Interviewer: The target is nucleoside 2-deoxyribosyltransferase from Pseudomonadota: MKTVYLAGPEVFLPDAIAVGAAKKDICARHGLTGLFPLDNVLDLAGLSPPEAGRAIFRANIALMRAADMVIANLTPFRGPGCDPGTAFEVGFMHALGKPVFAYANTALGHADRVAAFCGGTLERRADGRLIDREGLEVEDFGLIDNLMLDGAALDSGGFVSGPVDPTRRFTDLSLFMRCVEMAADAGQPR

The starting nanobody, numbered sequentially along its chain, is: QVQLQESGGGLVQAGGSLRLSCAASGFTSKPASQGWYRQAPGKEREFVAWIEEDGDTYYADSVKGRFTISRDNAKNTVYLQMNSLKPEDTAVYYCARTDVEDGYAVLYWGQGTQVTVSS

Computed backbone of the complex, before any changes:
Amino acid sequence: MKTVYLAGPEVFLPDAIAVGAAKKDICARHGLTGLFPLDNVLDLAGLSPPEAGRAIFRANIALMRAADMVIANLTPFRGPGCDPGTAFEVGFMHALGKPVFAYANTALGHADRVAAFCGGTLERRADGRLIDREGLEVEDFGLIDNLMLDGAALDSGGFVSGPVDPTRRFTDLSLFMRCVEMAADAGQPR
Amino acid sequence: QVQLQESGGGLVQAGGSLRLSCAASGFTSKPASQGWYRQAPGKEREFVAWIEEDGDTYYADSVKGRFTISRDNAKNTVYLQMNSLKPEDTAVYYCARTDVEDGYAVLYWGQGTQVTVSS
Repeated sequence: MKTVYLAGPEVFLPDAIAVGAAKKDICARHGLTGLFPLDNVLDLAGLSPPEAGRAIFRANIALMRAADMVIANLTPFRGPGCDPGTAFEVGFMHALGKPVFAYANTALGHADRVAAFCGGTLERRADGRLIDREGLEVEDFGLIDNLMLDGAALDSGGFVSGPVDPTRRFTDLSLFMRCVEMAADAGQPR
Repeated sequence: QVQLQESGGGLVQAGGSLRLSCAASGFTSKPASQGWYRQAPGKEREFVAWIEEDGDTYYADSVKGRFTISRDNAKNTVYLQMNSLKPEDTAVYYCARTDVEDGYAVLYWGQGTQVTVSS
């Protein structure tokens, strides 16, 4: 049975355990075993907060090395981009040669999210580059997120996105289920 | 059933050396992510050294160049070679291991071994 590392900002939600359980249920119904980082059993007693954080990091590294693939929730989190911890996990799994399946609960592409974050104003120069109000260049490749994340997913598992009810931005699992279906098909021997 | 057993602690003069061993039994992951922490009286447990599954090693700044972590996979044992010991290295040293069991990671601790460095 193939194992799937479940990456995303869900670990920060008030109902993180329930969302993790729902994700694992979806995986199980498709013949996959979902690995959710909050399920790790970590005795952190006696550690300072920074050392506890490093112990959690090491446990997640071990879990990713054991997993066959990753499904990453790249829904914008605390800004126009995804959770940086999730971005790291995508990169780590990609470097291990493992498939990356990604989703984002948004209708907006990367440049549109940056424009919205900057108050809706980007300057398009004559050479075609987009510039924000601070003079910084904005990537405009028609991608869902940063080209490094899109590239890792598109070269392997795939990347799906689409609108959801804003009140369920992190908890809507319809696109997650599509990732699980794609991962279950990819895990089948020919 | 799983167990981490430290050995090699003791009393040593400043400038001396000790080698700690951590024998692991009952674990299914090999090679494993393992390392050492230490706790001096009245202080929080602090990181000392770590060896990853792929053999990469990491050290706390306070021990770099003096301590070396190594692993013998055949014996399922991790070592900490401690050279140029200082009184501030006095602590209980704990072996730690992160193991993946049936799709989740578990952090295990040994019972600790006392290292005392006299001036």

All structures and effects on binding here are computed, not measured.

What does G103->I do in the nanobody's CDR3?

Designer: G103 only grazes the target's L35 and L63. With isoleucine, predicted affinity decreases sharply, and no reliable binding pose emerges. The loop may need glycine's small size or backbone flexibility.

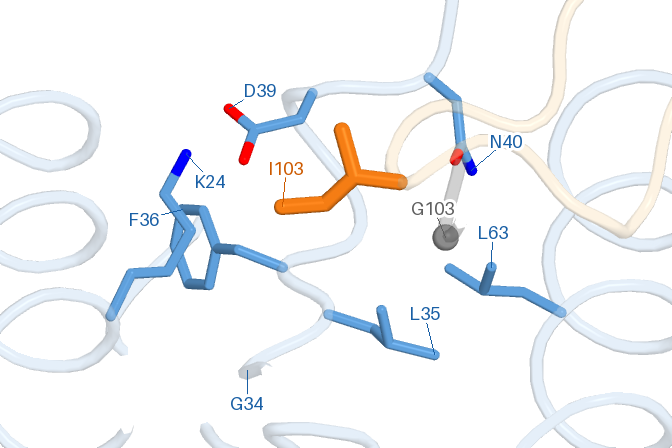
G103->I overlaid on the starting pose near target L35 and L63, with the old residue gray, the new one orange and target residues blue. In every panel, a dashed line is a polar contact in that particular model; the text goes by what most predictions agree on, which may be fewer bonds.

Interviewer: What about E53->D in CDR2?

Designer: E53 rests against target R65, and the mutation leaves predicted affinity about the same. The shorter aspartate hardly reaches R65, though keeping the negative charge may compensate. The starting design remains the current lead.

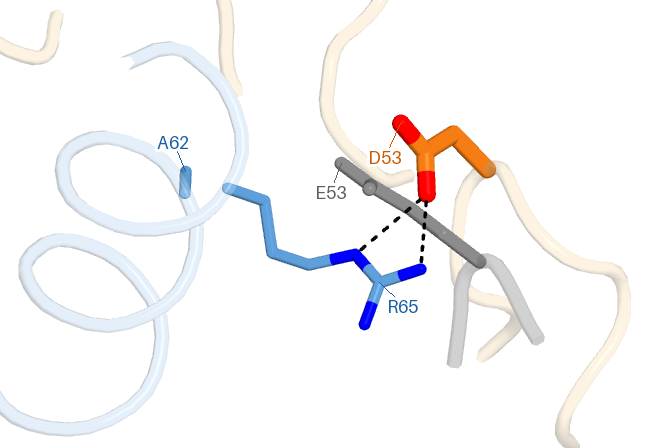
E53->D beside target A62 and R65.

Interviewer: And Y104->R in CDR3?

Designer: Y104 lies against target V41. The modelled interface improves, making this design the current lead. Arginine keeps the V41 contact and adds target D39, whose negative charge probably suits it, although no salt bridge is evident.

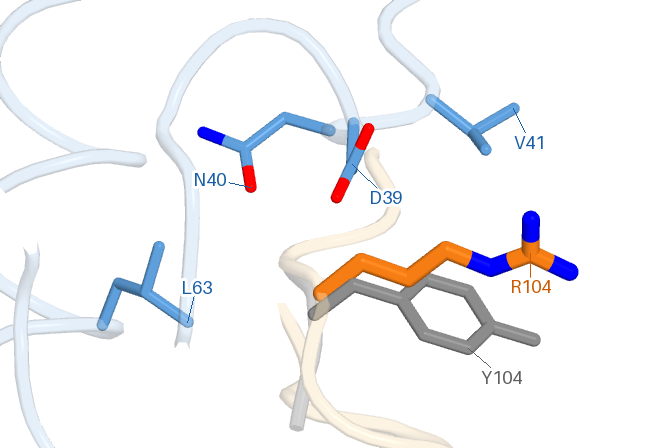
Y104->R with target D39, N40 and V41.

Interviewer: With R104 in place, how does E53->Y fare?

Designer: In the current lead, E53 just brushes target A62 and R65. Tyrosine is predicted to impair binding severely. It packs against R65 and hydrogen-bonds to it, but the nanobody's D54 loses its salt bridge to that arginine. The ring may disturb how CDR2 fits around R65.

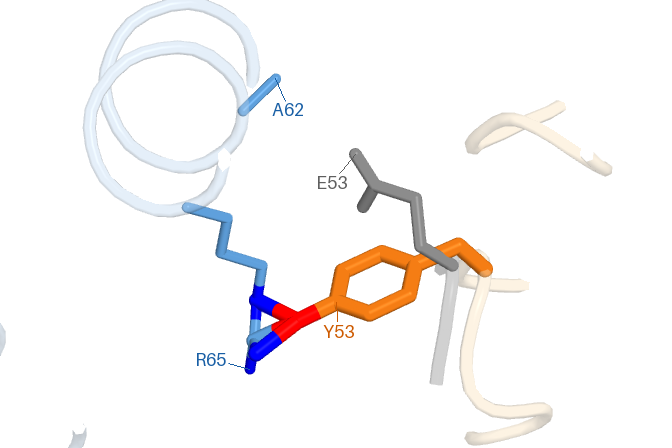
E53->Y beside target A62 and R65.

Interviewer: What happens with V100->M in CDR3?

Designer: V100 sits against A62, L63 and A66 on a target helix. This design underperforms in silico. Methionine touches the same residues, but the nanobody's T98 loses contact with target A59, suggesting that the longer side chain shifts the loop.

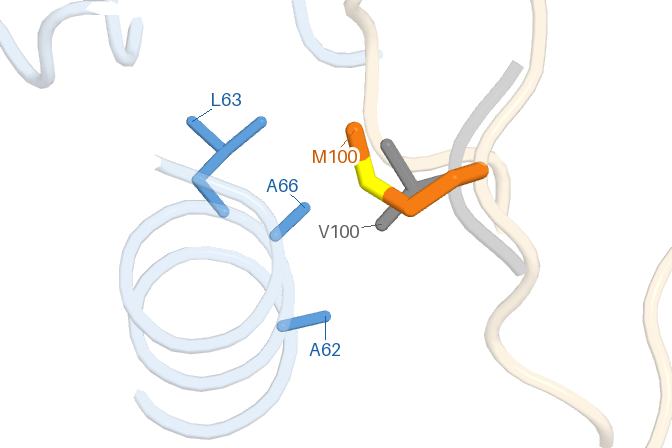
V100->M against target A62, L63 and A66.

Interviewer: And V100->Y?

Designer: Replacing valine on that same hydrophobic patch is expected to reduce affinity. Tyrosine keeps target L63 and A66 but trades A62 for L35. The nanobody's A105 gains contact with L63, while its T98 loses A59. The ring seems to rearrange a fit that suits a compact residue.

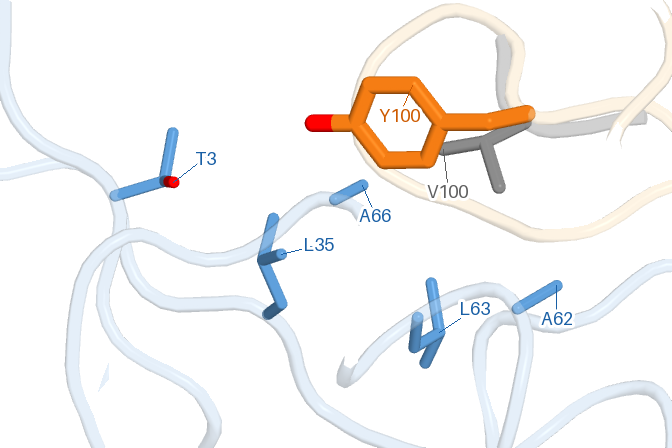
V100->Y among target L35, A62, L63 and A66.

Interviewer: Back in CDR2, what does E53->W do?

Designer: The glutamate has only glancing contact with target A62 and R65, yet the modelled interface deteriorates badly. The nanobody cannot be placed with confidence. Taken with the tyrosine and aspartate results, this suggests little tolerance for large aromatics here.

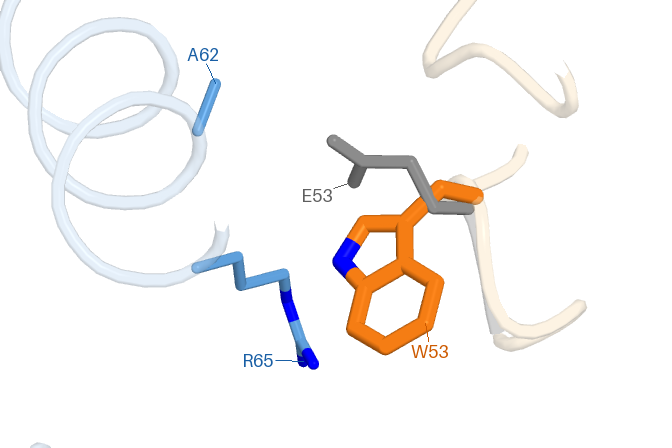
E53->W overlaid on the current lead's pose, near target A62 and R65.

Interviewer: How about G103->R?

Designer: Glycine sits at the edge of target L35 and L63, and arginine is expected to reduce affinity greatly. No dependable pose results. Since hydrophobic and charged replacements fare alike, losing glycine itself is the likely problem.

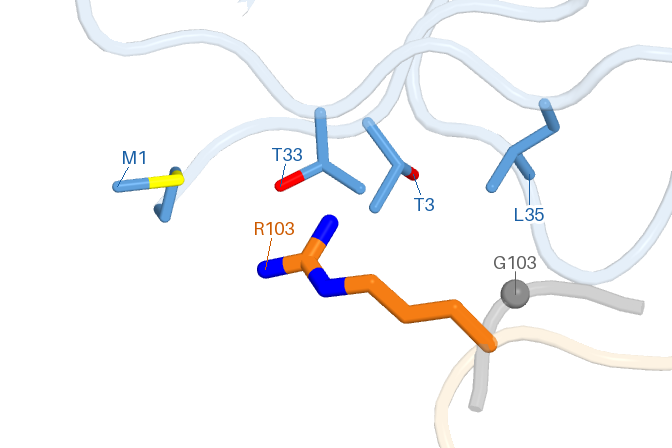
G103->R overlaid on the current lead's pose, near target T3, T33 and L35.

Interviewer: What does L107->K do in CDR3?

Designer: L107 forms a backbone-to-backbone hydrogen bond with target V41 and leans on L42. Predicted affinity decreases steeply, and the pose becomes uncertain. A positive charge may be costly beside these nonpolar loop residues.

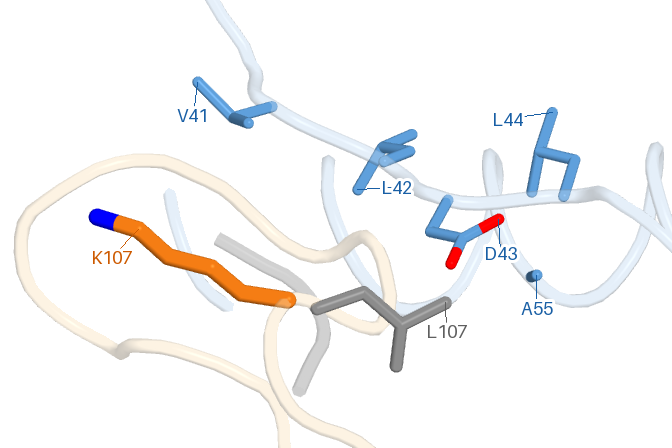
L107->K overlaid on the current lead's pose, near target V41, L42 and L44.

Interviewer: And L107->V?

Designer: Compared with leucine on target V41 and L42, valine underperforms in silico. It keeps both contacts, but elsewhere the nanobody's F47 loses its backbone hydrogen bond to target E51, T98 leaves target A59, and W109 leaves target L47. The nanobody may settle differently on the surface.

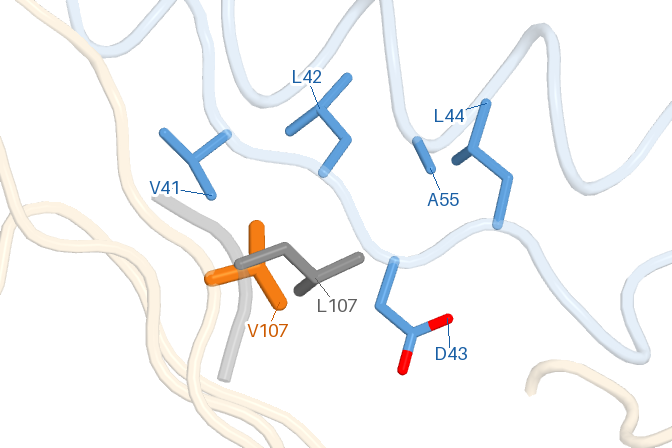
L107->V with target V41, L42 and D43.

Interviewer: What about V100->F?

Designer: Valine covers target A62, L63 and A66, and phenylalanine is predicted to impair binding heavily. Like tyrosine, it reaches L35 and gives up A62. Excess bulk would account for the direction of each result here, but the contacts don't explain why phenylalanine fares worse than tyrosine.

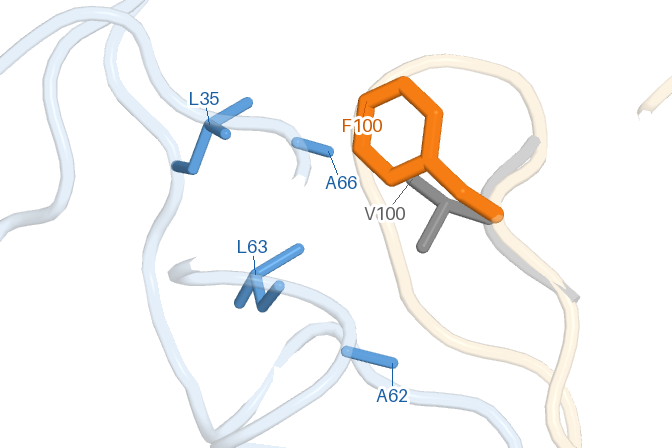
V100->F among target L35, A62, L63 and A66.

Interviewer: How does D54->T in CDR2 compare?

Designer: D54 makes a salt bridge with target R65. Predicted affinity is essentially unchanged, so the current lead stays. Threonine only skims R65, which suggests that the bridge is dispensable and that its loss alone doesn't explain E53->Y.

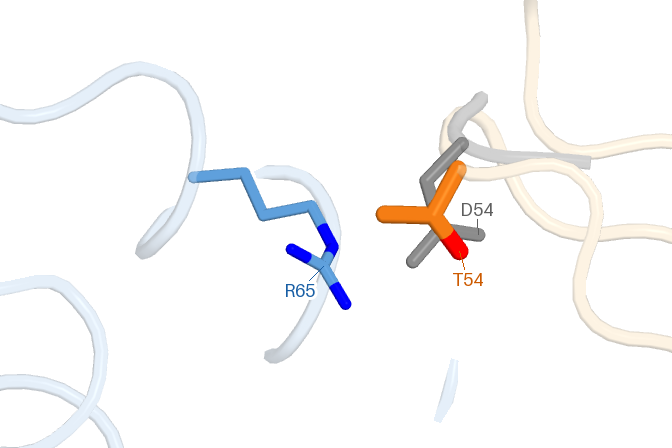
D54->T beside target R65.

Interviewer: And D54->W?

Designer: This replaces the same partner of target R65, and the modelled interface deteriorates. Tryptophan lies against target I61 and R65, while the backbone hydrogen bond from nanobody F47 to target E51 disappears. Accommodating the large ring may strain the fit elsewhere.

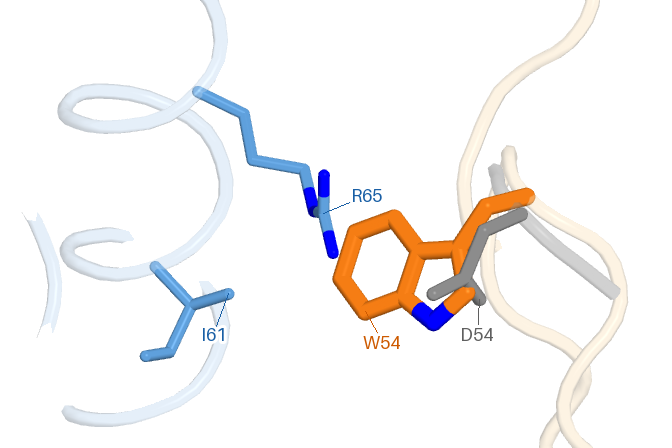
D54->W with target I61 and R65.

Interviewer: What happens with A105->Y in CDR3?

Designer: A105 nestles against target N40 and A59, and its backbone hydrogen-bonds to N40 and the V41 backbone. The design underperforms in silico by a wide margin, with no trustworthy pose. There is probably too little room for a ring between the target's loop and helix.

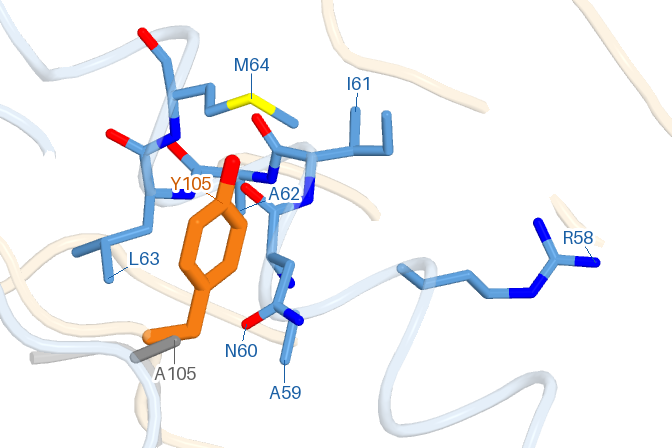
A105->Y overlaid on the current lead's pose, near target A59, A62 and L63.

Interviewer: What about E52->A in CDR2?

Designer: E52 makes only faint contact with target I61 and R65. Even so, alanine is expected to reduce affinity drastically, and no convincing pose is found. The contacts don't explain so large an effect, though a negative charge near the target's arginines may matter.

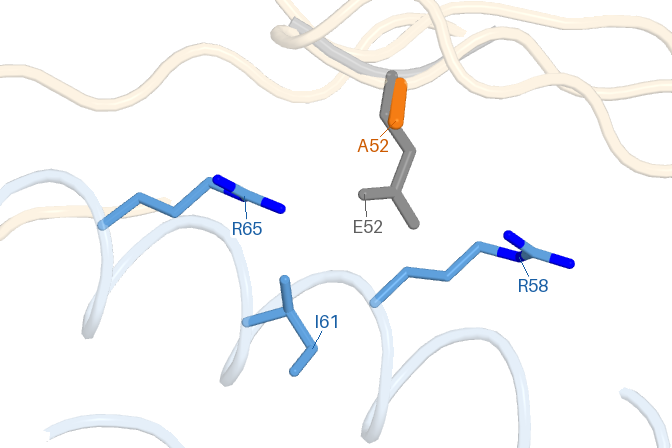
E52->A overlaid on the current lead's pose, near target R58, I61 and R65.

Interviewer: How does T98->I in CDR3 fare?

Designer: T98 touches target A59. Isoleucine is predicted to improve binding, and it joins R104 in the current lead. It keeps A59 and also reaches target R58. Branched like threonine but larger and nonpolar, it plausibly suits the alanine and the hydrocarbon stretch of the arginine.

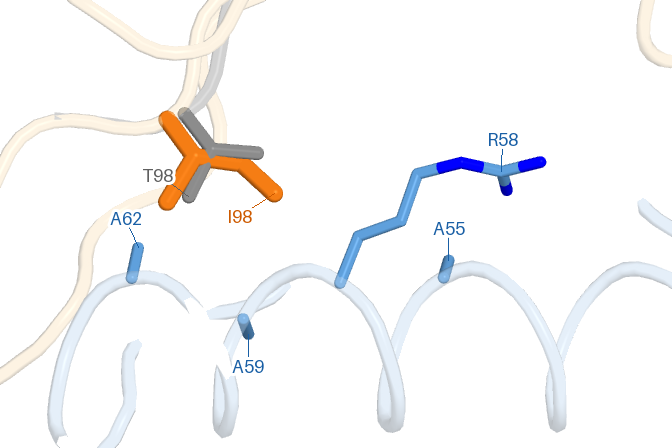
T98->I against target R58 and A59.

Interviewer: On that design, what does Y58->D in CDR2 do?

Designer: The nanobody's Y58 has no consistent contact with the target. Predicted affinity increases, and this design becomes the current lead. Aspartate forms salt bridges with target R54 and R58, so the gain likely comes from pairing a negative charge with arginines one helical turn apart.

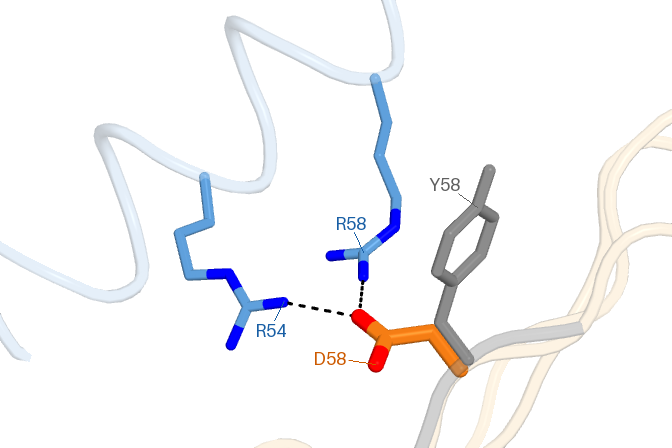
Nanobody Y58->D with target R54 and R58.

Interviewer: And L107->T?

Designer: Leucine still hydrogen-bonds to the backbone of target V41 and rests on L42. Threonine performs about equally in silico, so leucine stays. Both contacts persist, and threonine adds a hydrogen bond to the target's D43 backbone. Nanobody A32 and F47 gain packing against target A62 and R54 respectively, while E53 and D54 lose packing against target R65, and I98 against A59. These changes may cancel. The extra hydrogen bond could explain why threonine is tolerated better than the similarly shaped valine, though they sit in different leads.

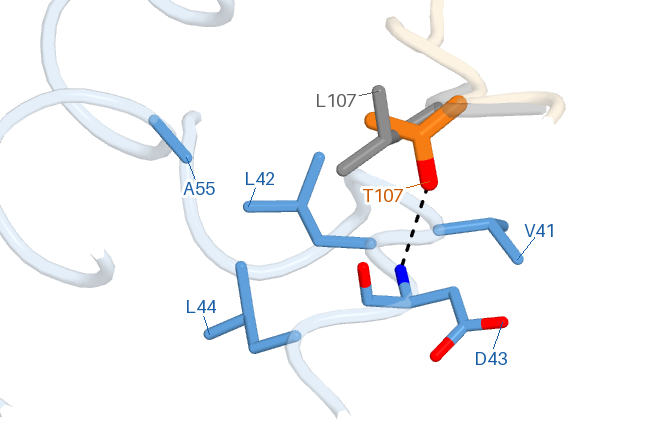
L107->T with target V41, L42 and D43.

Interviewer: Which design ranks highest overall?

Designer: Y58->D + T98->I + Y104->R, which far outperforms the start in silico and has a confidently predicted interface: QVQLQESGGGLVQAGGSLRLSCAASGFTSKPASQGWYRQAPGKEREFVAWIEEDGDTDYADSVKGRFTISRDNAKNTVYLQMNSLKPEDTAVYYCARIDVEDGRAVLYWGQGTQVTVSS

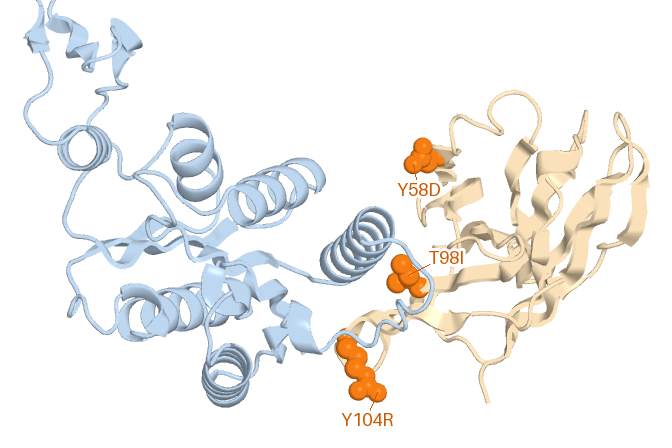
The whole complex, with the target pale blue, the nanobody pale orange, and its D58, I98 and R104 side chains as orange spheres.

Interviewer: What does this target want from a binder?

Designer: The predictions favor a CDR3 that hydrogen-bonds through the backbone of A105 and L107 to the target loop around V41, with arginine at 104 beside target D39. Position 107 suits leucine and tolerates threonine. Against the target helix, they favor nonpolar side chains of fitting size: isoleucine at 98 and valine at 100.

In CDR2, they favor acidic residues facing the target's arginines, particularly aspartate at 58 and the retained E52. Position 53 takes either acid, and 54 accepts threonine. The nanobody's Y37, R45 and W109 surround target L47, while its F47 and W50 rest on target R58, though no mutation probes these.

The predictions argue against replacing G103, putting alanine at 52, using lysine or valine at 107, and adding bulk at 53, 54, 100 or 105, even where a larger side chain makes new contacts.